Q: The target is a bAvd-like domain-containing protein from Bacteroidota.

Target sequence: MAIYDNLPVFKETYDLLLQFIRLSNGLQRDFRYTIGERLRSVMMDLCIDIYRANADREKLTFIATAREKVVAIKIQIRVLHDTRQISTKQYAQLIDHIESISKQLASWNKYVKKQRTENELK

Starting minibinder sequence: SAEEKHRLMMRLFREMGGYLAEVEDLSRDLGDADDGDEADELEEAIEEAFAKADKVVERIMELMAQ

Here is the predicted structure of the unmutated complex.
Amino acid sequence: MAIYDNLPVFKETYDLLLQFIRLSNGLQRDFRYTIGERLRSVMMDLCIDIYRANADREKLTFIATAREKVVAIKIQIRVLHDTRQISTKQYAQLIDHIESISKQLASWNKYVKKQRTENELK
Amino acid sequence: SAEEKHRLMMRLFREMGGYLAEVEDLSRDLGDADDGDEADELEEAIEEAFAKADKVVERIMELMAQ
């Protein structure tokens, strides 16, 4: 069943993780051990959620979990910016990635819901 | 089997995380380096660790496409 191509959102999530890692050595030590480590962990878990949504029949559950992590990531990136741990330019670059990921997850969610509705009407 | 594929995928995600953690450690050391030769060696090690993570991600994406 050729459906939704979820490899692009996986790749972009990995790219977000790489970009965060590249900037993380500029974080002050206290932030590195707290928000920094948590952000890396949540971004890694987001990659895993996308894999599980691809591999599992319970797709809406994993997509929902991924979307919750997108919100958590946005909040924590905002905190790093508000505490001056990252520049406005770095913040904008991270936000561009996470907003694109958010849109792709929303589209994937709509696609899966539409497939369920069409299967029920058959 | 699907269980074997899932265990392989979780192992690959752990390998990916390990290489990226190595990049973080090396990047901290680079920020502290006072010697140009030391900085060059660290930059090479960082790029090598990134390359290893990229290979793991390529394998993950290949398995996802199956």
């Amino acid at each position: 069943m050729a459906i939704y191509d979820n490899l692009p959102v996986f790749k972009e999530t990995y790219d977000l993780l790489l970009q965060f890692i590249r900037l993380s050595n500029g974080l002050q030590r206290d932030f590195r051990y707290t928000i920094g480590e948590r952000l890396r962990s949540v971004m890694m878990d987001l990659c895993i959620d996308i894999y599980r949504a691809n591999a599992d029949r319970e797709k809406l559950t994993f997509i929902a979990t991924a979307r919750e992590k997108v919100v958590a990531i946005k909040i924590q990136i905002r905190v790093l910016h508000d505490t001056r741990q990252i520049s406005t330019k770095q913040y904008a670059q991270l936000i561009d990635h996470i907003e694109s990921i958010s849109k792709q997850l929303a589209s994937w969610n709509k696609y899966v819901k539409k497939q369920r509705t069409e299967n029920e009407l058959k | 089997s699907a269980e074997e594929k899932h265990r392989l995928m979780m192992r690959l995600f752990r390998e990916m995380g390990g290489y990226l953690a190595e990049v973080e450690d090396l990047s901290r050391d680079l920020g502290d380096a006072d010697d140009g030769d030391e900085a060059d060696e660290l930059e090479e090690a960082i790029e090598e660790a990134f390359a290893k993570a990229d290979k793991v991600v390529e394998r993950i994406m290949e398995l996802m496409a199956q």

A: The structures and effects on binding discussed here are computed predictions, plausible but not measured.

Q: What does the swap F50->W do to the binder in the first trial?

A: It is predicted to be very damaging. F50, on the binder's second helix, rests against target L18 and R22. With tryptophan there is no reliable model of the complex, so crowding by the larger ring is only an inference.

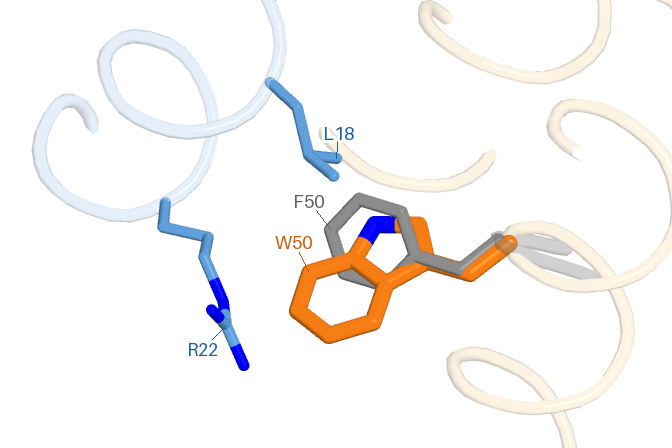
F50->W beside target L18 and R22, with the old side chain gray, the new one orange and target residues blue. Throughout, dashed lines are the polar contacts of just the one model drawn; only those that persist from model to model count as bonds in the text.

Q: How about E24->Q/M61->F?

A: The pair is computed to be unfavorable. Binder E24, on the first helix, forms a salt bridge with target R40, while M61, on the second, lies against target L7, F10 and K11. Glutamine removes a charge and phenylalanine replaces a flexible chain, but the variant's placement is uncertain and neither swap can be singled out.

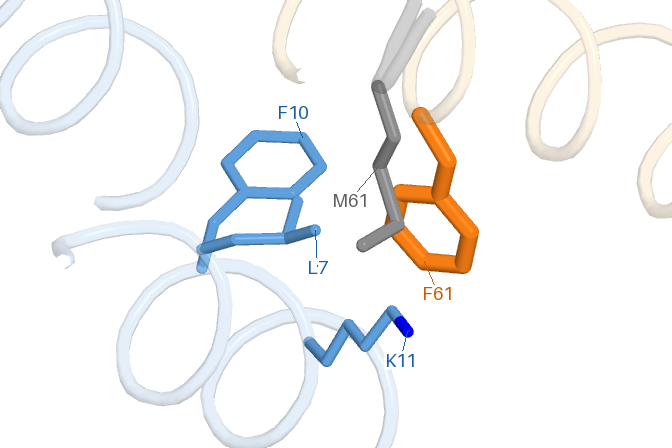
M61->F with target L7, F10 and K11.

Q: And H6->F/D54->V?

A: That is predicted to be strongly damaging. Binder H6 and D54 hydrogen-bond to target Y51 and Y14, respectively. Neither new side chain can make such a bond, which may matter, though no dependable arrangement emerges.

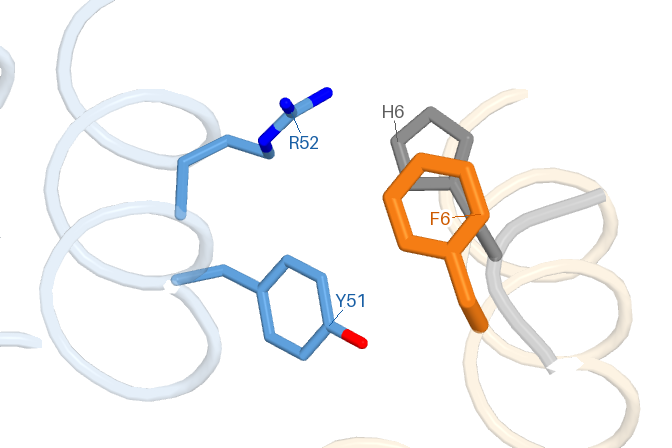
H6->F near target Y51 and R52.

Q: What happens with E24->I alone?

A: It is computed to be highly unfavorable, so the starting design stays. Isoleucine cannot keep the salt bridge to target R40, and branching next to the backbone suits a helix less well. The complex is too uncertain to show which matters.

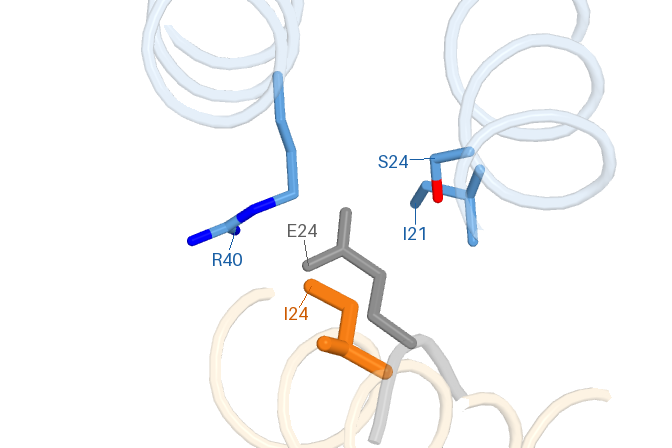
E24->I laid onto the earlier design's pose, with target I21, S24 and R40.

Q: How does F50->V fare?

A: This swap is predicted to be strongly advantageous and gives the best design so far. Valine keeps the contact with target L18 and lets go of R22, while binder L20 gains contact with target Y14. A smaller nonpolar side chain may let the helices settle more closely onto the target.

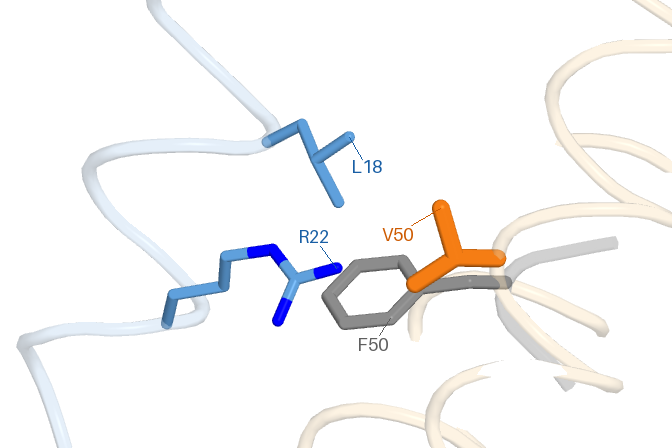
F50->V beside target L18 and R22.

Q: With V50 carried forward, what about H6->E/V57->H?

A: Together they are predicted to be very damaging. They replace the histidine bonded to target Y51 and put a polar ring where valine lies against target Y14. Either could disturb the fit, but the binder cannot be placed with confidence.

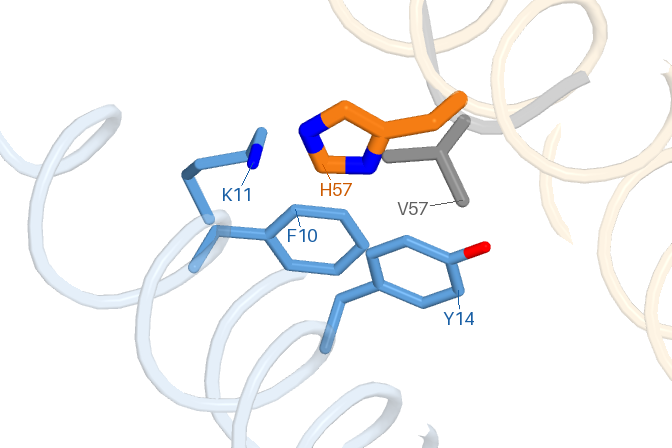
V57->H overlaid on the earlier design's pose, with target F10, K11 and Y14.

Q: What comes of H6->L/R28->N?

A: The result is computed to be strongly unfavorable. Binder N28 touches target R32 without arginine's like charge, which looks helpful. However, binder L6 only rests on target Y51 where histidine made a hydrogen bond, and binder M10 loses its contact with that ring. Those losses may outweigh any relief from repulsion.

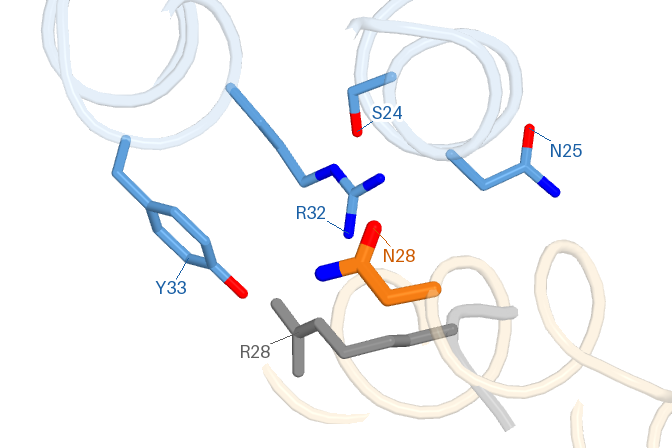
R28->N among target S24, N25, R32 and Y33.

Q: And S27->Y/D54->L?

A: This trial is predicted to be severely damaging. Binder position 27 trades a backbone hydrogen bond with target N25 for contact with R22. At binder position 54, leucine only grazes target Y14, the aspartate's hydrogen-bond partner. Added packing by binder E24 apparently cannot make up for the lost polar bonds.

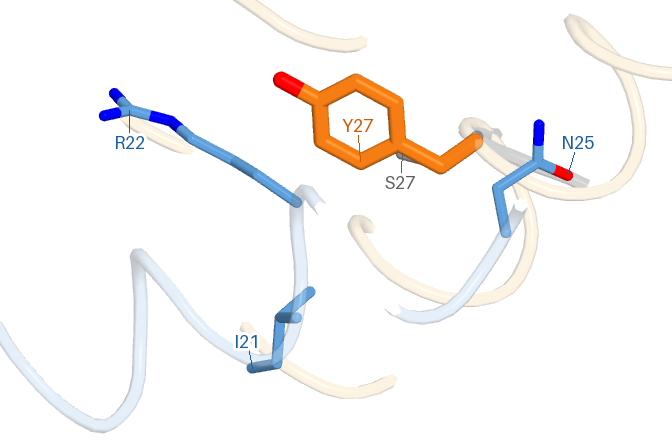
S27->Y with target I21, R22 and N25.

Q: What does V50->E/M61->F do?

A: It is computed to be very unfavorable. Binder E50 still touches target L18 and adds a salt bridge to R22, but binder F61 keeps only target L7, losing F10 and K11. Methionine may follow that surface better than a rigid ring, though burying part of the glutamate could also be costly.

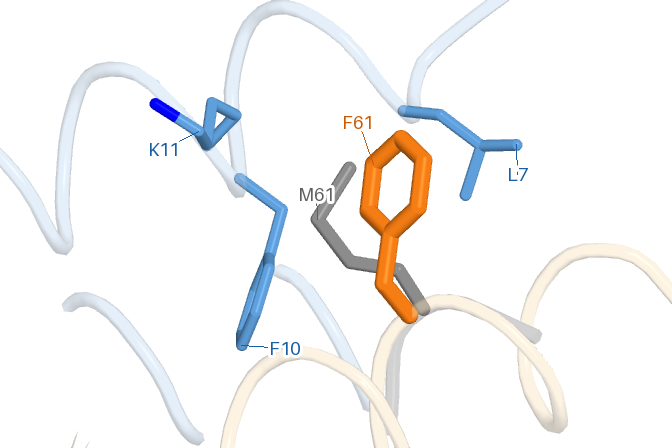
M61->F beside target L7, F10 and K11.

Q: How about S27->D/V50->F?

A: The combination is predicted to be highly damaging. Binder D27 touches target N25 without the earlier backbone hydrogen bond. Phenylalanine spreads over target L18, I21 and R22, and binder L20 loses target Y14. That fits the idea that bulk at position 50 hinders packing nearby, although the aspartate may contribute.

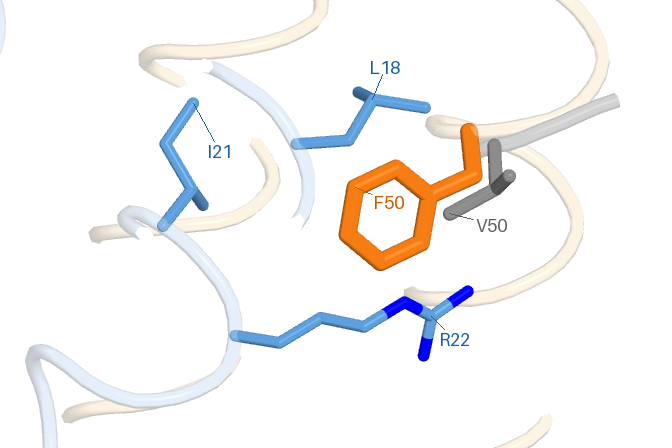
V50->F with target L18, I21 and R22.

Q: What about E24->L alone?

A: It is predicted to be tolerated, with no real change, and is not kept. Leucine lies against target R40 in place of the salt bridge, while binder E47 pairs with target R22. The charge at binder position 24 therefore seems dispensable here. Isoleucine's earlier result may reflect its shape, or the F50 that design still carried.

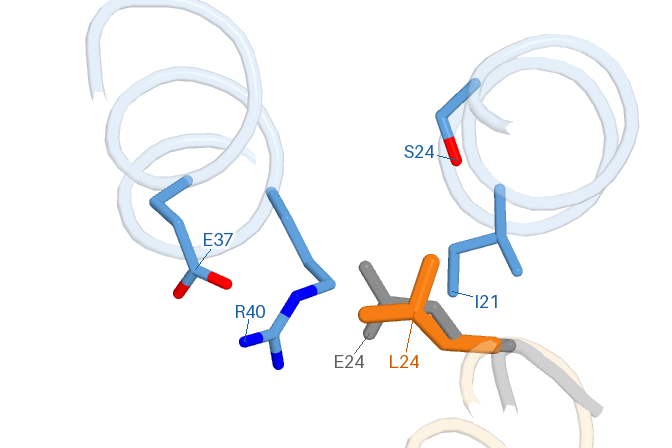
E24->L among target I21, S24, E37 and R40.

Q: And M9->R/D54->P?

A: These swaps are computed to be strongly unfavorable. Arginine brings charge to where methionine lies on target Y51. Proline removes the side chain bonded to target Y14 and tends to break helices. Both are plausible causes, but there is no trustworthy structure to inspect.

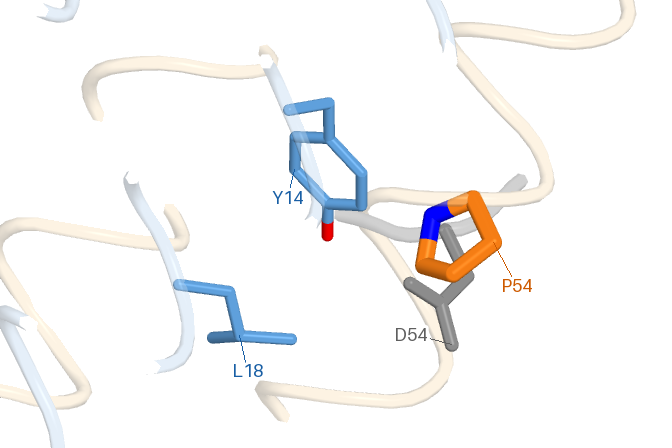
D54->P laid onto the earlier design's pose, with target Y14 and L18.

Q: What follows from V23->K/M64->G?

A: The pair is predicted to be very damaging. Binder V23 touches target I21, and binder M64 reaches target L7, F10, Y51 and N54. Lysine puts charge by a nonpolar patch and glycine removes a whole side chain, so packing probably suffers, though the variant's position is unresolved.

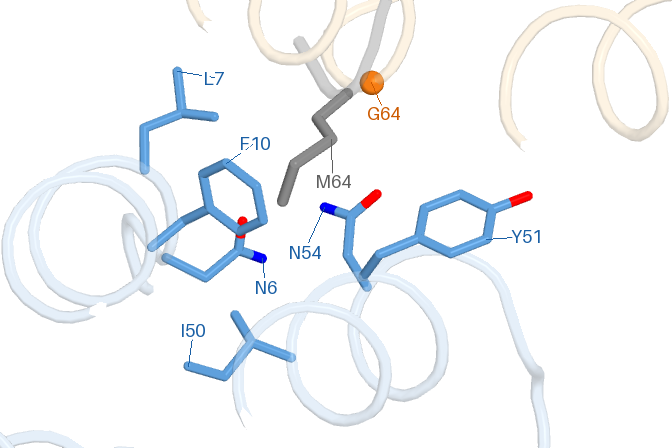
M64->G overlaid on the earlier design's pose, with target N6, L7, F10, I50, Y51 and N54.

Q: How does R28->L/D34->T fare?

A: It is computed to be favorable and becomes the best design so far. Binder R28 sits near the equally positive target R32, whereas leucine nestles against target N25 and R32. Binder position 34, in the loop, has no lasting target contact before or after. Replacing repulsion with packing is a reasonable explanation, but the swaps are not tested separately.

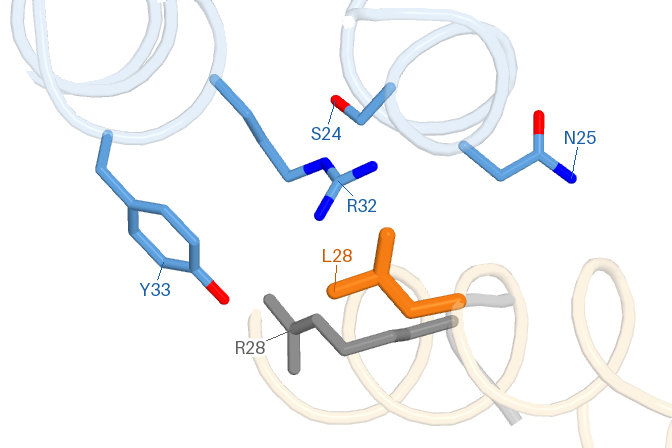
R28->L with target S24, N25, R32 and Y33.

Q: Building on that design, what does E24->L/L28->F do?

A: It is predicted to be tolerated, making little difference, and is not carried forward. Binder L24 gives up the salt bridge while touching target I21, E37 and R40. Binder F28 keeps target R32 and exchanges N25 for Y33. The gains and losses may roughly cancel.

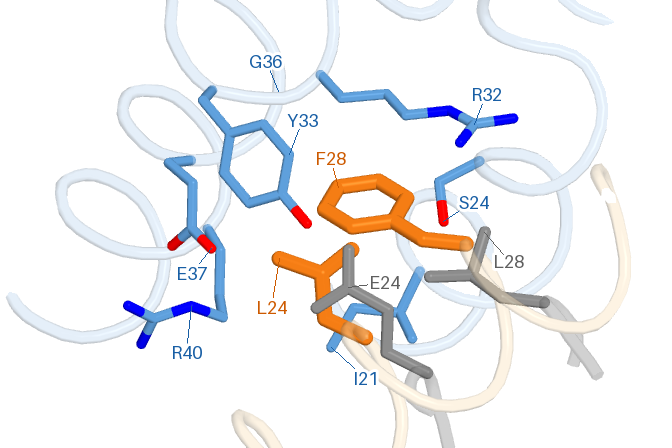
E24->L/L28->F with target I21, S24, R32, Y33, G36, E37 and R40.

Q: And V23->W/D54->G?

A: This is computed to be highly unfavorable. Tryptophan extends from target I21 to L18 and R22, but glycine loses the hydrogen bond to target Y14 and hardly reaches it. Binder L20 also loses that tyrosine, and binder S27 and L28 lose interactions with target N25. The large ring may wedge the surfaces apart, or glycine may loosen the helix.

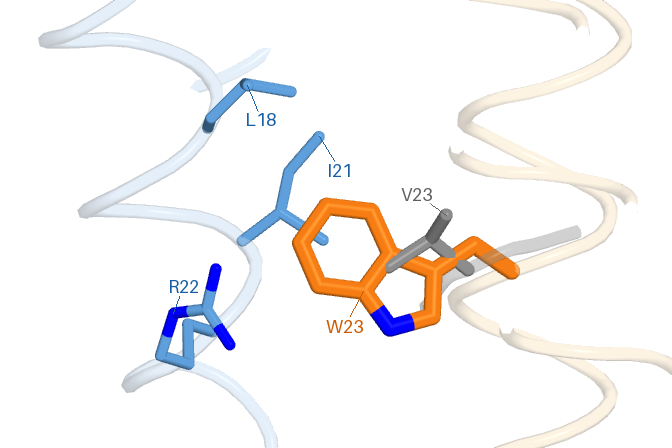
V23->W beside target L18, I21 and R22.

Q: What about G31->S/V57->F?

A: The two are predicted to be strongly damaging. Binder position 31 only brushes target N25 either way. Phenylalanine reaches beyond target Y14 to F10 and K11, while binder L20 loses target Y14 and binder M61 loses target K11. The ring seems to gain its contacts at its neighbors' expense.

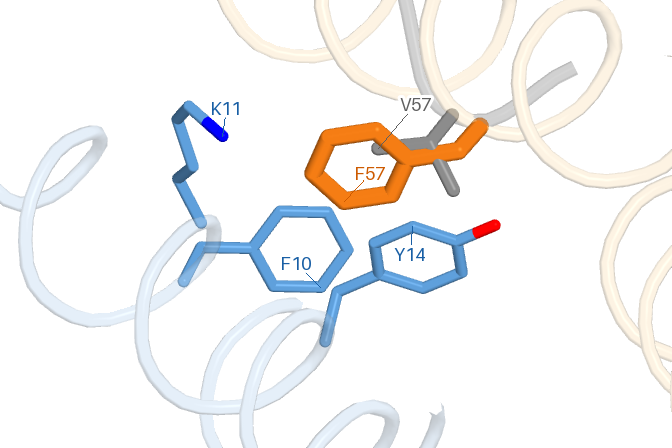
V57->F with target F10, K11 and Y14.

Q: What happens with V23->A/L28->F?

A: It is predicted to be advantageous, and both swaps join the best design so far. Alanine nearly withdraws from target I21, while phenylalanine lies against target S24, R32 and Y33. Binder F13 and M16 gain contact with target M44 and C47, respectively, though binder M64 loses target N54. Since F28 brings no net gain alongside L24, its value may depend on the smaller A23 or on keeping E24, or alanine may supply the benefit itself.

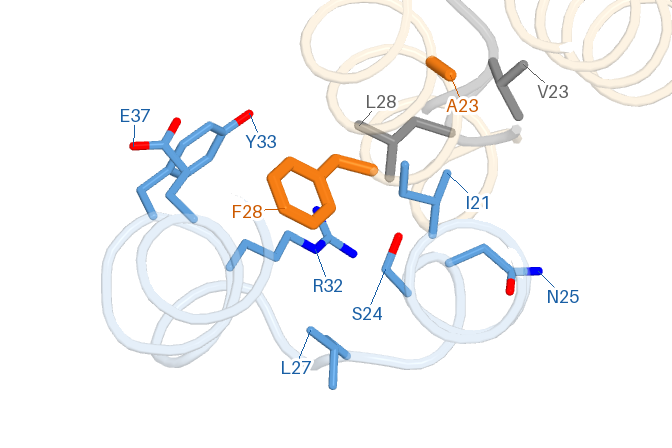
V23->A/L28->F with target I21, S24, N25, L27, R32, Y33 and E37.

Q: And M9->I/F28->Y?

A: That is computed to be about neutral, so neither swap is kept. Isoleucine preserves the contact with target Y51. Tyrosine adds contact with target L27 and a hydrogen bond to the backbone of target R32. The contacts do not explain why this brings no gain.

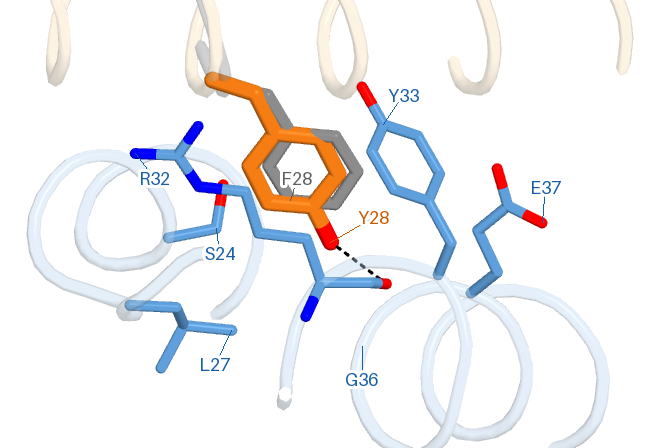
F28->Y among target S24, L27, R32, Y33, G36 and E37.

Q: Which design is best overall?

A: The one carrying V23->A/R28->F/D34->T/F50->V. Relative to the start, this set is predicted to be strongly advantageous, and its interface is modelled with confidence.

Final sequence: SAEEKHRLMMRLFREMGGYLAEAEDLSFDLGDATDGDEADELEEAIEEAVAKADKVVERIMELMAQ

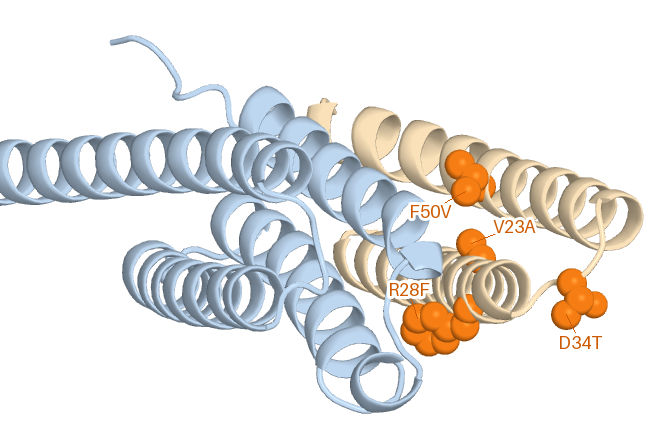
The whole final complex, with the target pale blue, the binder pale orange and side chains that differ from the start as orange spheres.

Q: What does this target want from a binder?

A: The predictions favor a closely fitted, mostly nonpolar face across both helices. Binder M9, M10 and F13 gather around target Y51, with F13 also reaching target F10, M44, C47 and I48. Binder M16, L20 and V57 cover target Y14, and binder I60, M61 and M64 cover the patch around target L7 and F10.

The clearest preference is for a small nonpolar residue, valine, at binder position 50 against target L18. Paired swaps also favor leucine or an aromatic ring over arginine at position 28, near target R32, and a small residue at 23. Position 24 accepts glutamate or leucine beside target R40 in designs with V50.

The predictions also favor keeping the hydrogen bonds from binder H6 to target Y51, binder D54 to target Y14, and binder S27 to the region of target N25, although none of these is changed alone. They argue against aromatic bulk at binder position 50 and, less certainly, against large rings at 23, 57 and 61, or glycine or proline in place of helical contact residues. Extra contacts from one side chain appear to be a poor trade when its neighbors lose theirs.